Interviewer: We start with a 73-residue minibinder against a bacterial DUF7768 domain-containing protein.

The target is: MKIAYIAHPISGDVEGNIKKIIVIVRLINLTEENVVPFVPYLADLYALNDNDPKERARGIKNDITLFINGAIDELRLYGSTISEGMTNEINLARSLNIPIVPMTIETKLELKEMLL

The starting design is: SPAELARNILNFLEAHPEEINDAVTEVVKDPMLTLMEESGISEKTRSELDAKYAGGGLIQFAREAYLLVDAAQ

How does it sit?

Designer: Its first helix lays Leu5, Asn8 and Phe12 against target Leu27, Leu30, Thr31 and Glu32, and its loop residue Glu19 pairs with target Arg26. Its second helix runs from target Lys20, Val23 and Ile24 to the target's Met103–Lys108 stretch. All structures and binding effects here are computed, not measured.

Interviewer: What about phenylalanine in place of binder Leu5 and aspartate in place of Thr34?

Designer: Leu5 touches target Glu32, and Thr34 hydrogen-bonds to the target backbone at Met103 and Ile105. The mutant is predicted to bind much more weakly. Phe5 keeps its contact, but Asp34 trades the backbone bonds for a salt bridge to target Lys108, perhaps a poor exchange.

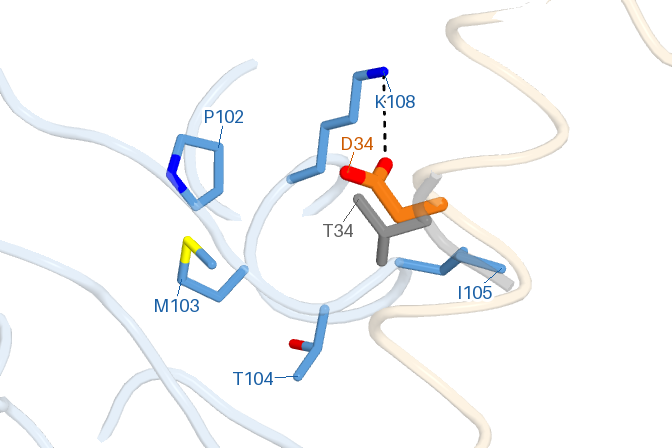
Aspartate (orange) in place of Thr34 (gray), with target Met103, Ile105 and Lys108 (blue). These views use one predicted model apiece and draw its polar contacts as dashes; the discussion ignores those that don't recur across predictions.

Interviewer: And tyrosine in place of Phe12, with asparagine in place of Thr34?

Designer: Phe12 rests on target Leu27 and Leu30, while Thr34 holds that backbone. Predicted affinity rises, making this the running best. Tyr12 keeps both leucines. Asn34 fits against target Met103, Thr104 and Ile105 and hydrogen-bonds to Lys108, while binder Arg46 reaches target Ile105. The neutral amide may suit this partly polar patch, though either substitution could be responsible.

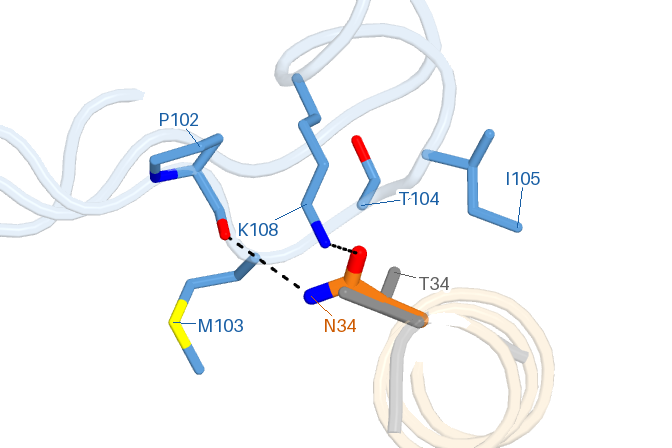
Asparagine in place of Thr34, with target Met103, Thr104, Ile105 and Lys108.

Interviewer: Isoleucine in place of Val27 and threonine in place of Asp30?

Designer: Val27 nestles among target Lys20, Val23 and Ile24; Asp30 meets target Thr104, near the like-charged Glu106. Predicted affinity falls sharply. The charge conflict goes, but Ile27 loses target Lys20 and binder Asn34 loses target Met103 and Thr104, suggesting a poorly seated helix.

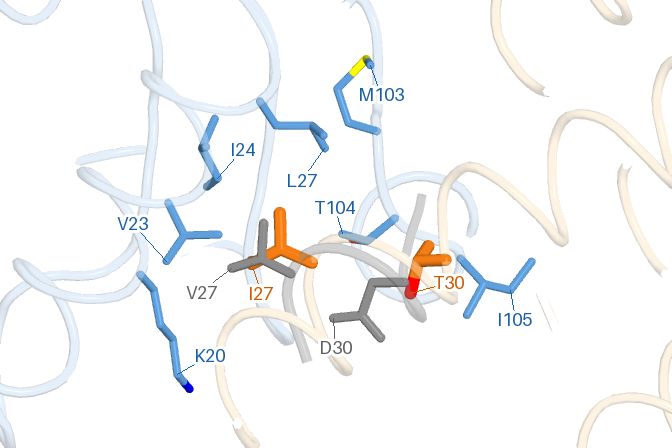
Isoleucine and threonine in place of Val27 and Asp30, with target Lys20, Val23, Ile24 and Thr104.

Interviewer: How about valine in place of Ile9 and glutamate in place of Arg46?

Designer: Ile9 touches target Thr31, and Arg46, on the third helix, target Ile105. The calculation disfavors the pair. Val9 keeps its contact, but Glu46 only grazes target Ile105, which binder Glu37 also loses. Thinner cover of that hydrophobic residue may be the cost.

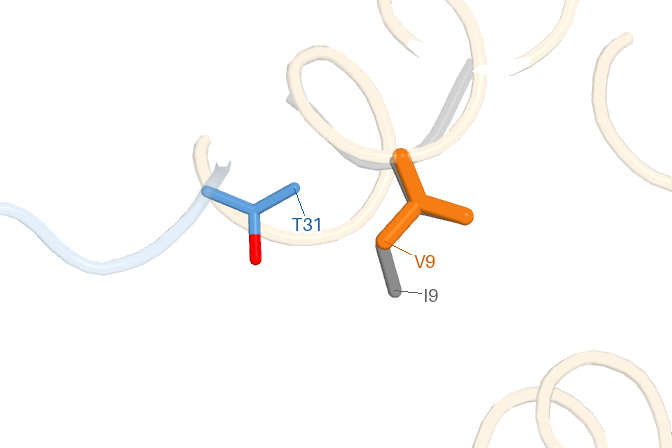
Valine in place of Ile9, with target Thr31.

Interviewer: Isoleucine in place of Val28, with asparagine in place of Leu33?

Designer: These second-helix residues just brush target Leu27 and Ile105, respectively. The change is predicted to diminish binding greatly. Ile28 now presses on that leucine and Asn33 stays peripheral, so the contacts don't explain the loss.

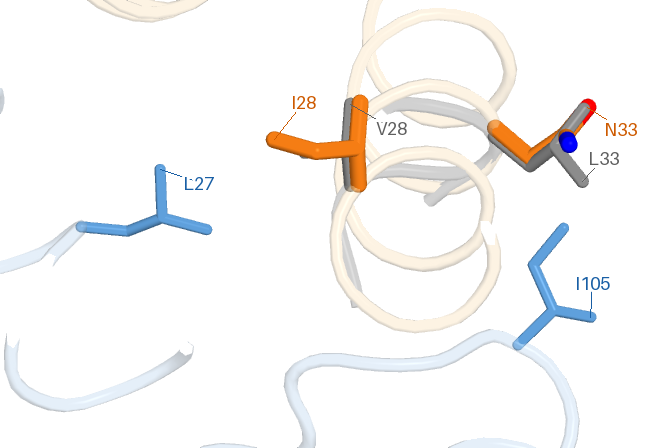
Isoleucine and asparagine in place of Val28 and Leu33, with target Leu27 and Ile105.

Interviewer: What of phenylalanine in place of Leu5 and lysine in place of Glu37?

Designer: Leu5 meets target Glu32; Glu37 lies on target Ile105 and pairs with Lys108. Predicted affinity decreases steeply. No reliable binding arrangement emerges, so repulsion between the two lysines is only a plausible guess.

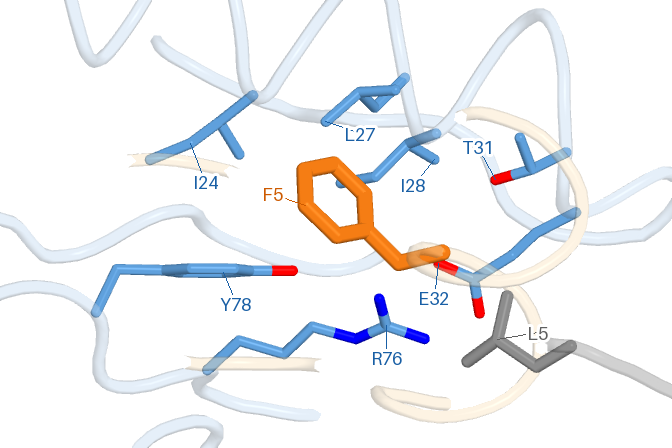
Phenylalanine in place of Leu5, overlaid on the earlier design's pose, with target Thr31, Glu32 and Tyr78.

Interviewer: Methionine in place of Val27 and isoleucine in place of Val28?

Designer: Val27 sits against target Lys20, Val23 and Ile24, and Val28 skims target Leu27. This mutant is strongly disfavored by the calculation. Met27 keeps those partners and Ile28 engages the leucine. Extra bulk may fit badly, but the contacts show no clear cause.

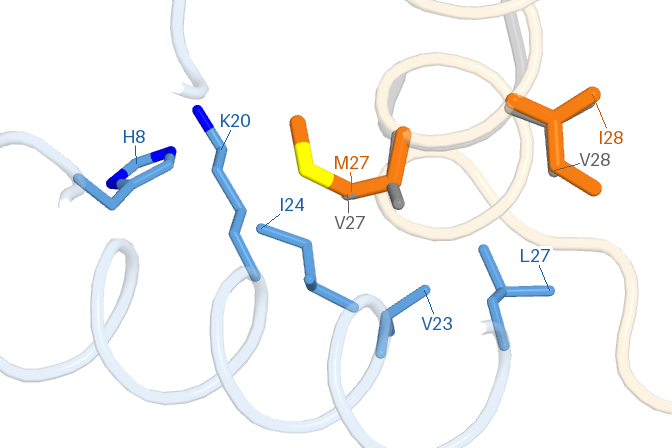
Methionine and isoleucine in place of Val27 and Val28, with target Lys20, Val23, Ile24 and Leu27.

Interviewer: And alanine in place of Val27, with arginine in place of Glu38?

Designer: Val27 fills that same patch, and Glu38 forms a salt bridge with target Lys108. Predicted affinity falls a long way. Ala27 hardly reaches the target, Arg38 finds no stable partner, and binder Asn34 loses its bond to target Lys108. Lost packing and reversed charge could both contribute.

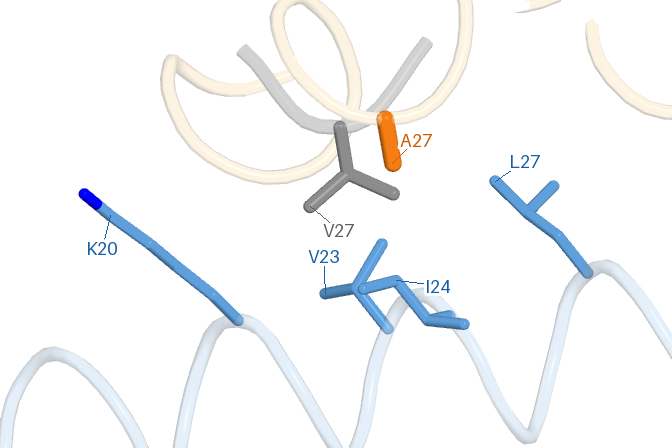
Alanine in place of Val27, with target Lys20, Val23, Ile24 and Leu27.

Interviewer: Arginine in place of Leu5 and proline in place of Glu38?

Designer: The old residues contact target Glu32 and Lys108, respectively. This design is predicted to bind far more weakly. Arg5 adds target Met103 but approaches the target's positive Arg76. Pro38 gives up the salt bridge and, lacking a backbone amide hydrogen, may disturb its helix.

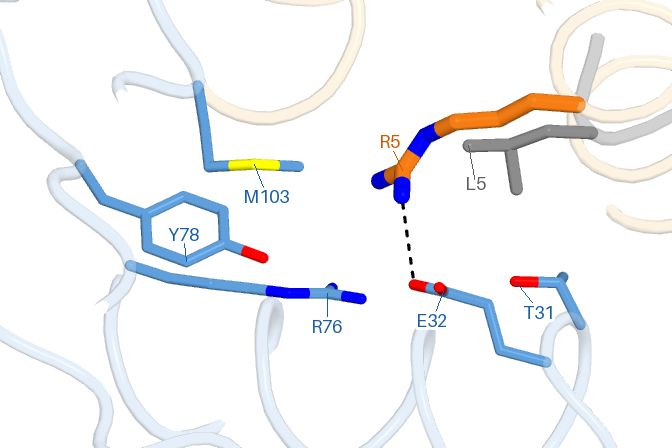
Arginine in place of Leu5, with target Glu32, Arg76 and Met103.

Interviewer: What if arginine in place of Leu5 comes with histidine in place of Asn34?

Designer: Leu5 leans on target Glu32; Asn34 covers target Met103 through Ile105 and bonds to Lys108. Predicted affinity decreases greatly. Arg5 pairs with target Glu32 but sits near Arg76, and His34 keeps the packing without the hydrogen bond. Those costs may outweigh the new salt bridge.

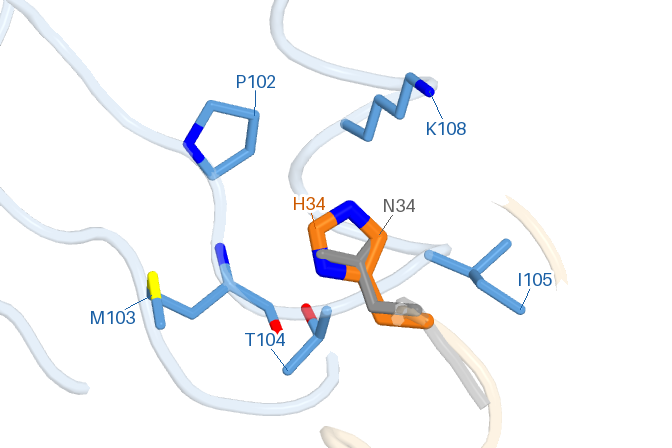
Histidine in place of Asn34, with target Met103, Thr104, Ile105 and Lys108.

Interviewer: Glutamate in place of Asp30 and tyrosine in place of Asn34?

Designer: Both old residues touch target Thr104, with Asn34 also holding its neighbors and Lys108. The pair is predicted to diminish binding. Glu30 escapes target Glu106, and Tyr34 bonds to the backbone of target Pro102. However, the hydrogen bond to target Lys108 goes and binder Arg46 leaves target Ile105, possibly offsetting those gains.

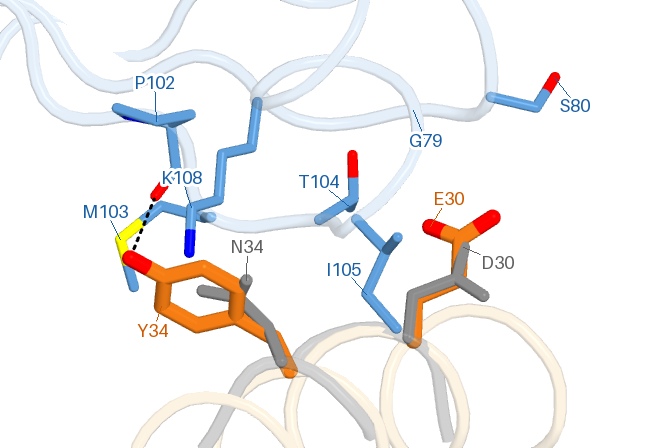
Glutamate and tyrosine in place of Asp30 and Asn34, with target Pro102, Thr104 and Lys108.

Interviewer: How about phenylalanine in place of Leu5 and isoleucine in place of Leu33?

Designer: Leu5 contacts target Glu32, and Leu33 grazes target Ile105. The calculation heavily disfavors this mutant. Phe5 moves to target Ile28, Tyr78 and Met103, and Ile33 settles on target Ile105 as binder Arg46 leaves it. The added contacts may reflect a shifted, poorer fit.

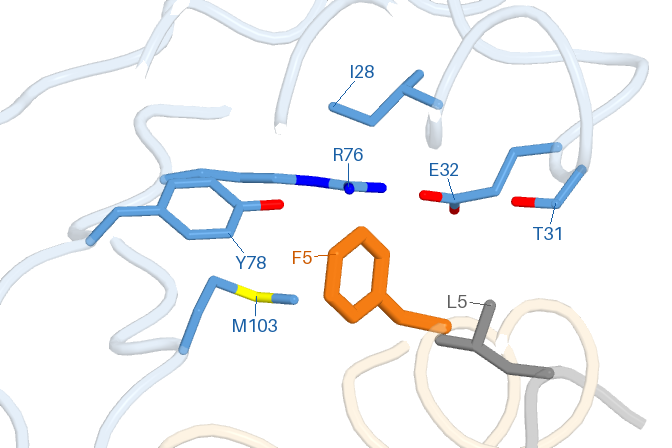
Phenylalanine in place of Leu5, with target Ile28, Glu32, Tyr78 and Met103.

Interviewer: Tryptophan in place of His16 and tyrosine in place of Leu33?

Designer: His16, in a loop, lightly touches target Arg26, as Leu33 does target Ile105. Predicted affinity falls steeply. Trp16 reaches target Leu30, but Tyr33 has no lasting contact, and binder Asn34 and Glu37 lose packing. The large rings may unseat the second helix.

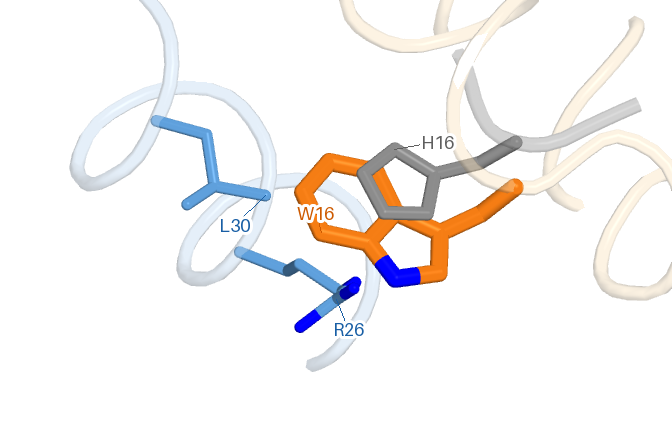
Tryptophan in place of His16, with target Arg26 and Leu30.

Interviewer: And glycine in place of Ala23, with isoleucine in place of Leu33?

Designer: Ala23 brushes target Lys20 and Val23, and Leu33 target Ile105. The mutant is predicted to bind much more weakly. Gly23 loses touch, Ile33 stays marginal, and binder Arg46 leaves target Ile105. Glycine's flexibility could also loosen the second helix.

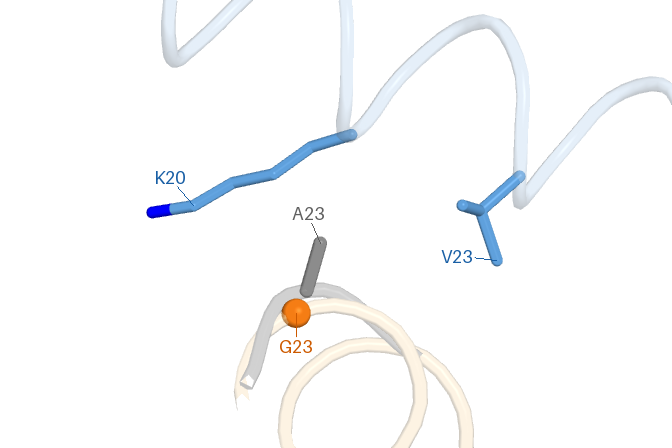
Glycine in place of Ala23, with target Lys20 and Val23.

Interviewer: Lysine in place of Glu19 and methionine in place of Arg46?

Designer: Glu19 pairs with target Arg26, and Arg46 rests on target Ile105. These substitutions are predicted to diminish binding severely. The binder cannot be placed with confidence, though turning a salt bridge into a repulsion is a reasonable suspect.

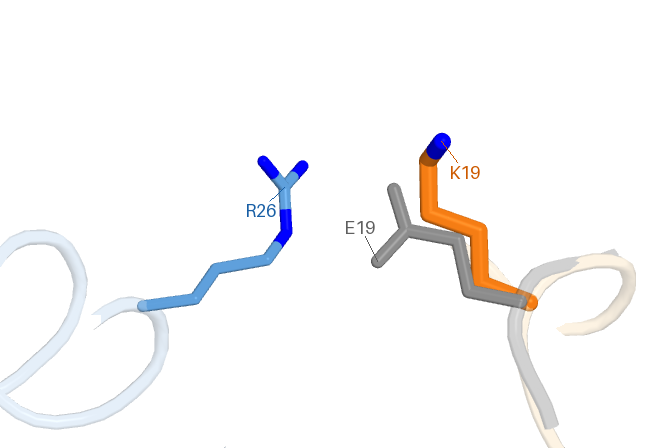
Lysine in place of Glu19, with target Arg26.

Interviewer: What about valine in place of both Ile9 and Glu26?

Designer: Ile9 meets target Thr31; Glu26, on the second helix, lies against target Lys20 in a salt bridge. Predicted affinity increases, and this becomes the running best. Val9 keeps its partner, Val26 only skims the lysine, binder Pro31 gains target Tyr78, and binder Arg46 leaves target Ile105. The contacts don't readily explain the gain, and Val9 also appears in a disfavored mutant.

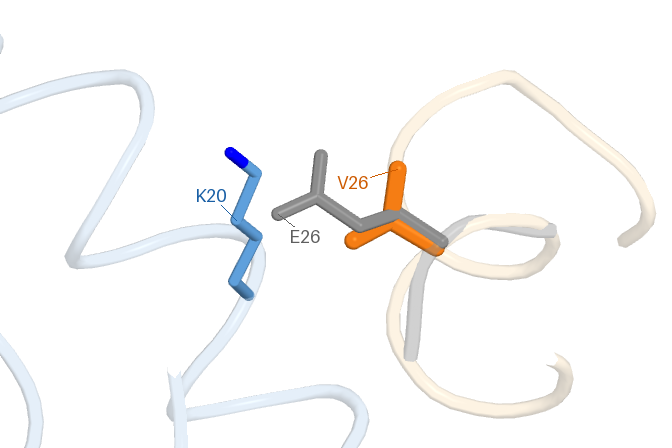
Valine in place of Glu26, with target Lys20.

Interviewer: Arginine in place of Glu4 and isoleucine in place of Pro31?

Designer: Glu4, on the first helix, has no regular target partner; Pro31 touches target Tyr78. The mutant is predicted to bind more tightly and becomes the running best. Arg4 stays unengaged, Ile31 grazes target Leu27 and Met103, and binder Arg46 regains target Ile105, though binder Val9 and Asn34 lose some packing. Removing proline may steady the second helix, but neither substitution is isolated.

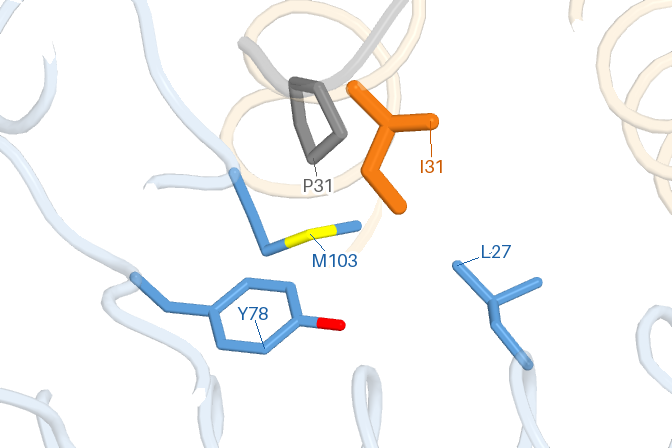
Isoleucine in place of Pro31, with target Leu27, Tyr78 and Met103.

Interviewer: Methionine in place of Tyr12 and serine in place of His16?

Designer: Tyr12 covers target Leu27 and Leu30, and His16 brushes target Arg26. Predicted affinity decreases. Met12 keeps both leucines and adds target Thr31, while Ser16 loses contact. A rigid ring may cover those leucines better than a flexible chain, although the serine could also matter.

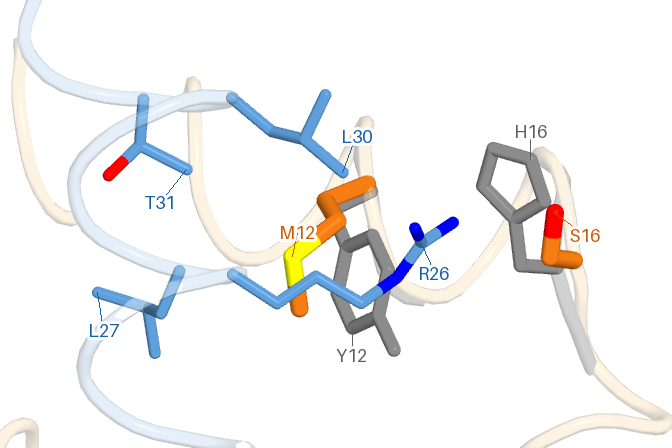
Methionine and serine in place of Tyr12 and His16, with target Arg26, Leu27, Leu30 and Thr31.

Interviewer: Which design comes out best overall?

Designer: The one carrying Arg4, Val9, Tyr12, Val26, Ile31 and Asn34. It is predicted to bind far more tightly than the start, with a confidently modelled interface.

Its sequence is: SPARLARNVLNYLEAHPEEINDAVTVVVKDIMLNLMEESGISEKTRSELDAKYAGGGLIQFAREAYLLVDAAQ

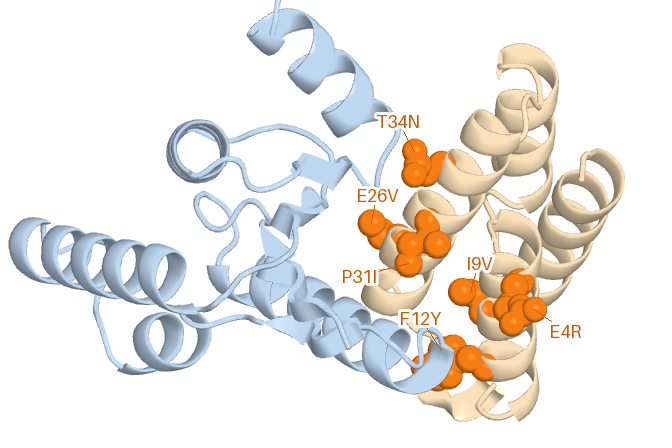
The final complex, with the target pale blue, the binder pale orange and side chains that differ from the start as orange spheres.

Interviewer: So what does this target want from a binder?

Designer: The predictions favor hydrophobic cover of the target helix: an aromatic ring at binder position 12 over target Leu27 and Leu30, and compact Ala23, Val24, Val26 and Val27 on the binder around target Lys20, Val23 and Ile24. They favor keeping binder Leu5 against target Glu32, with binder Asn8 bonded to the backbone of target Thr31.

At binder position 34 they favor a small neutral amide that bonds to the target's Met103 backbone and Lys108. Acidic residues at binder positions 19, 37 and 38 meet target Arg26 and Lys108, while binder Arg46 covers target Ile105.

They disfavor mutants that reverse those charges, resize binder Val27, replace Leu5 or Leu33, or put glycine or proline in the second helix. Because the substitutions come in pairs, each single-position preference remains an inference.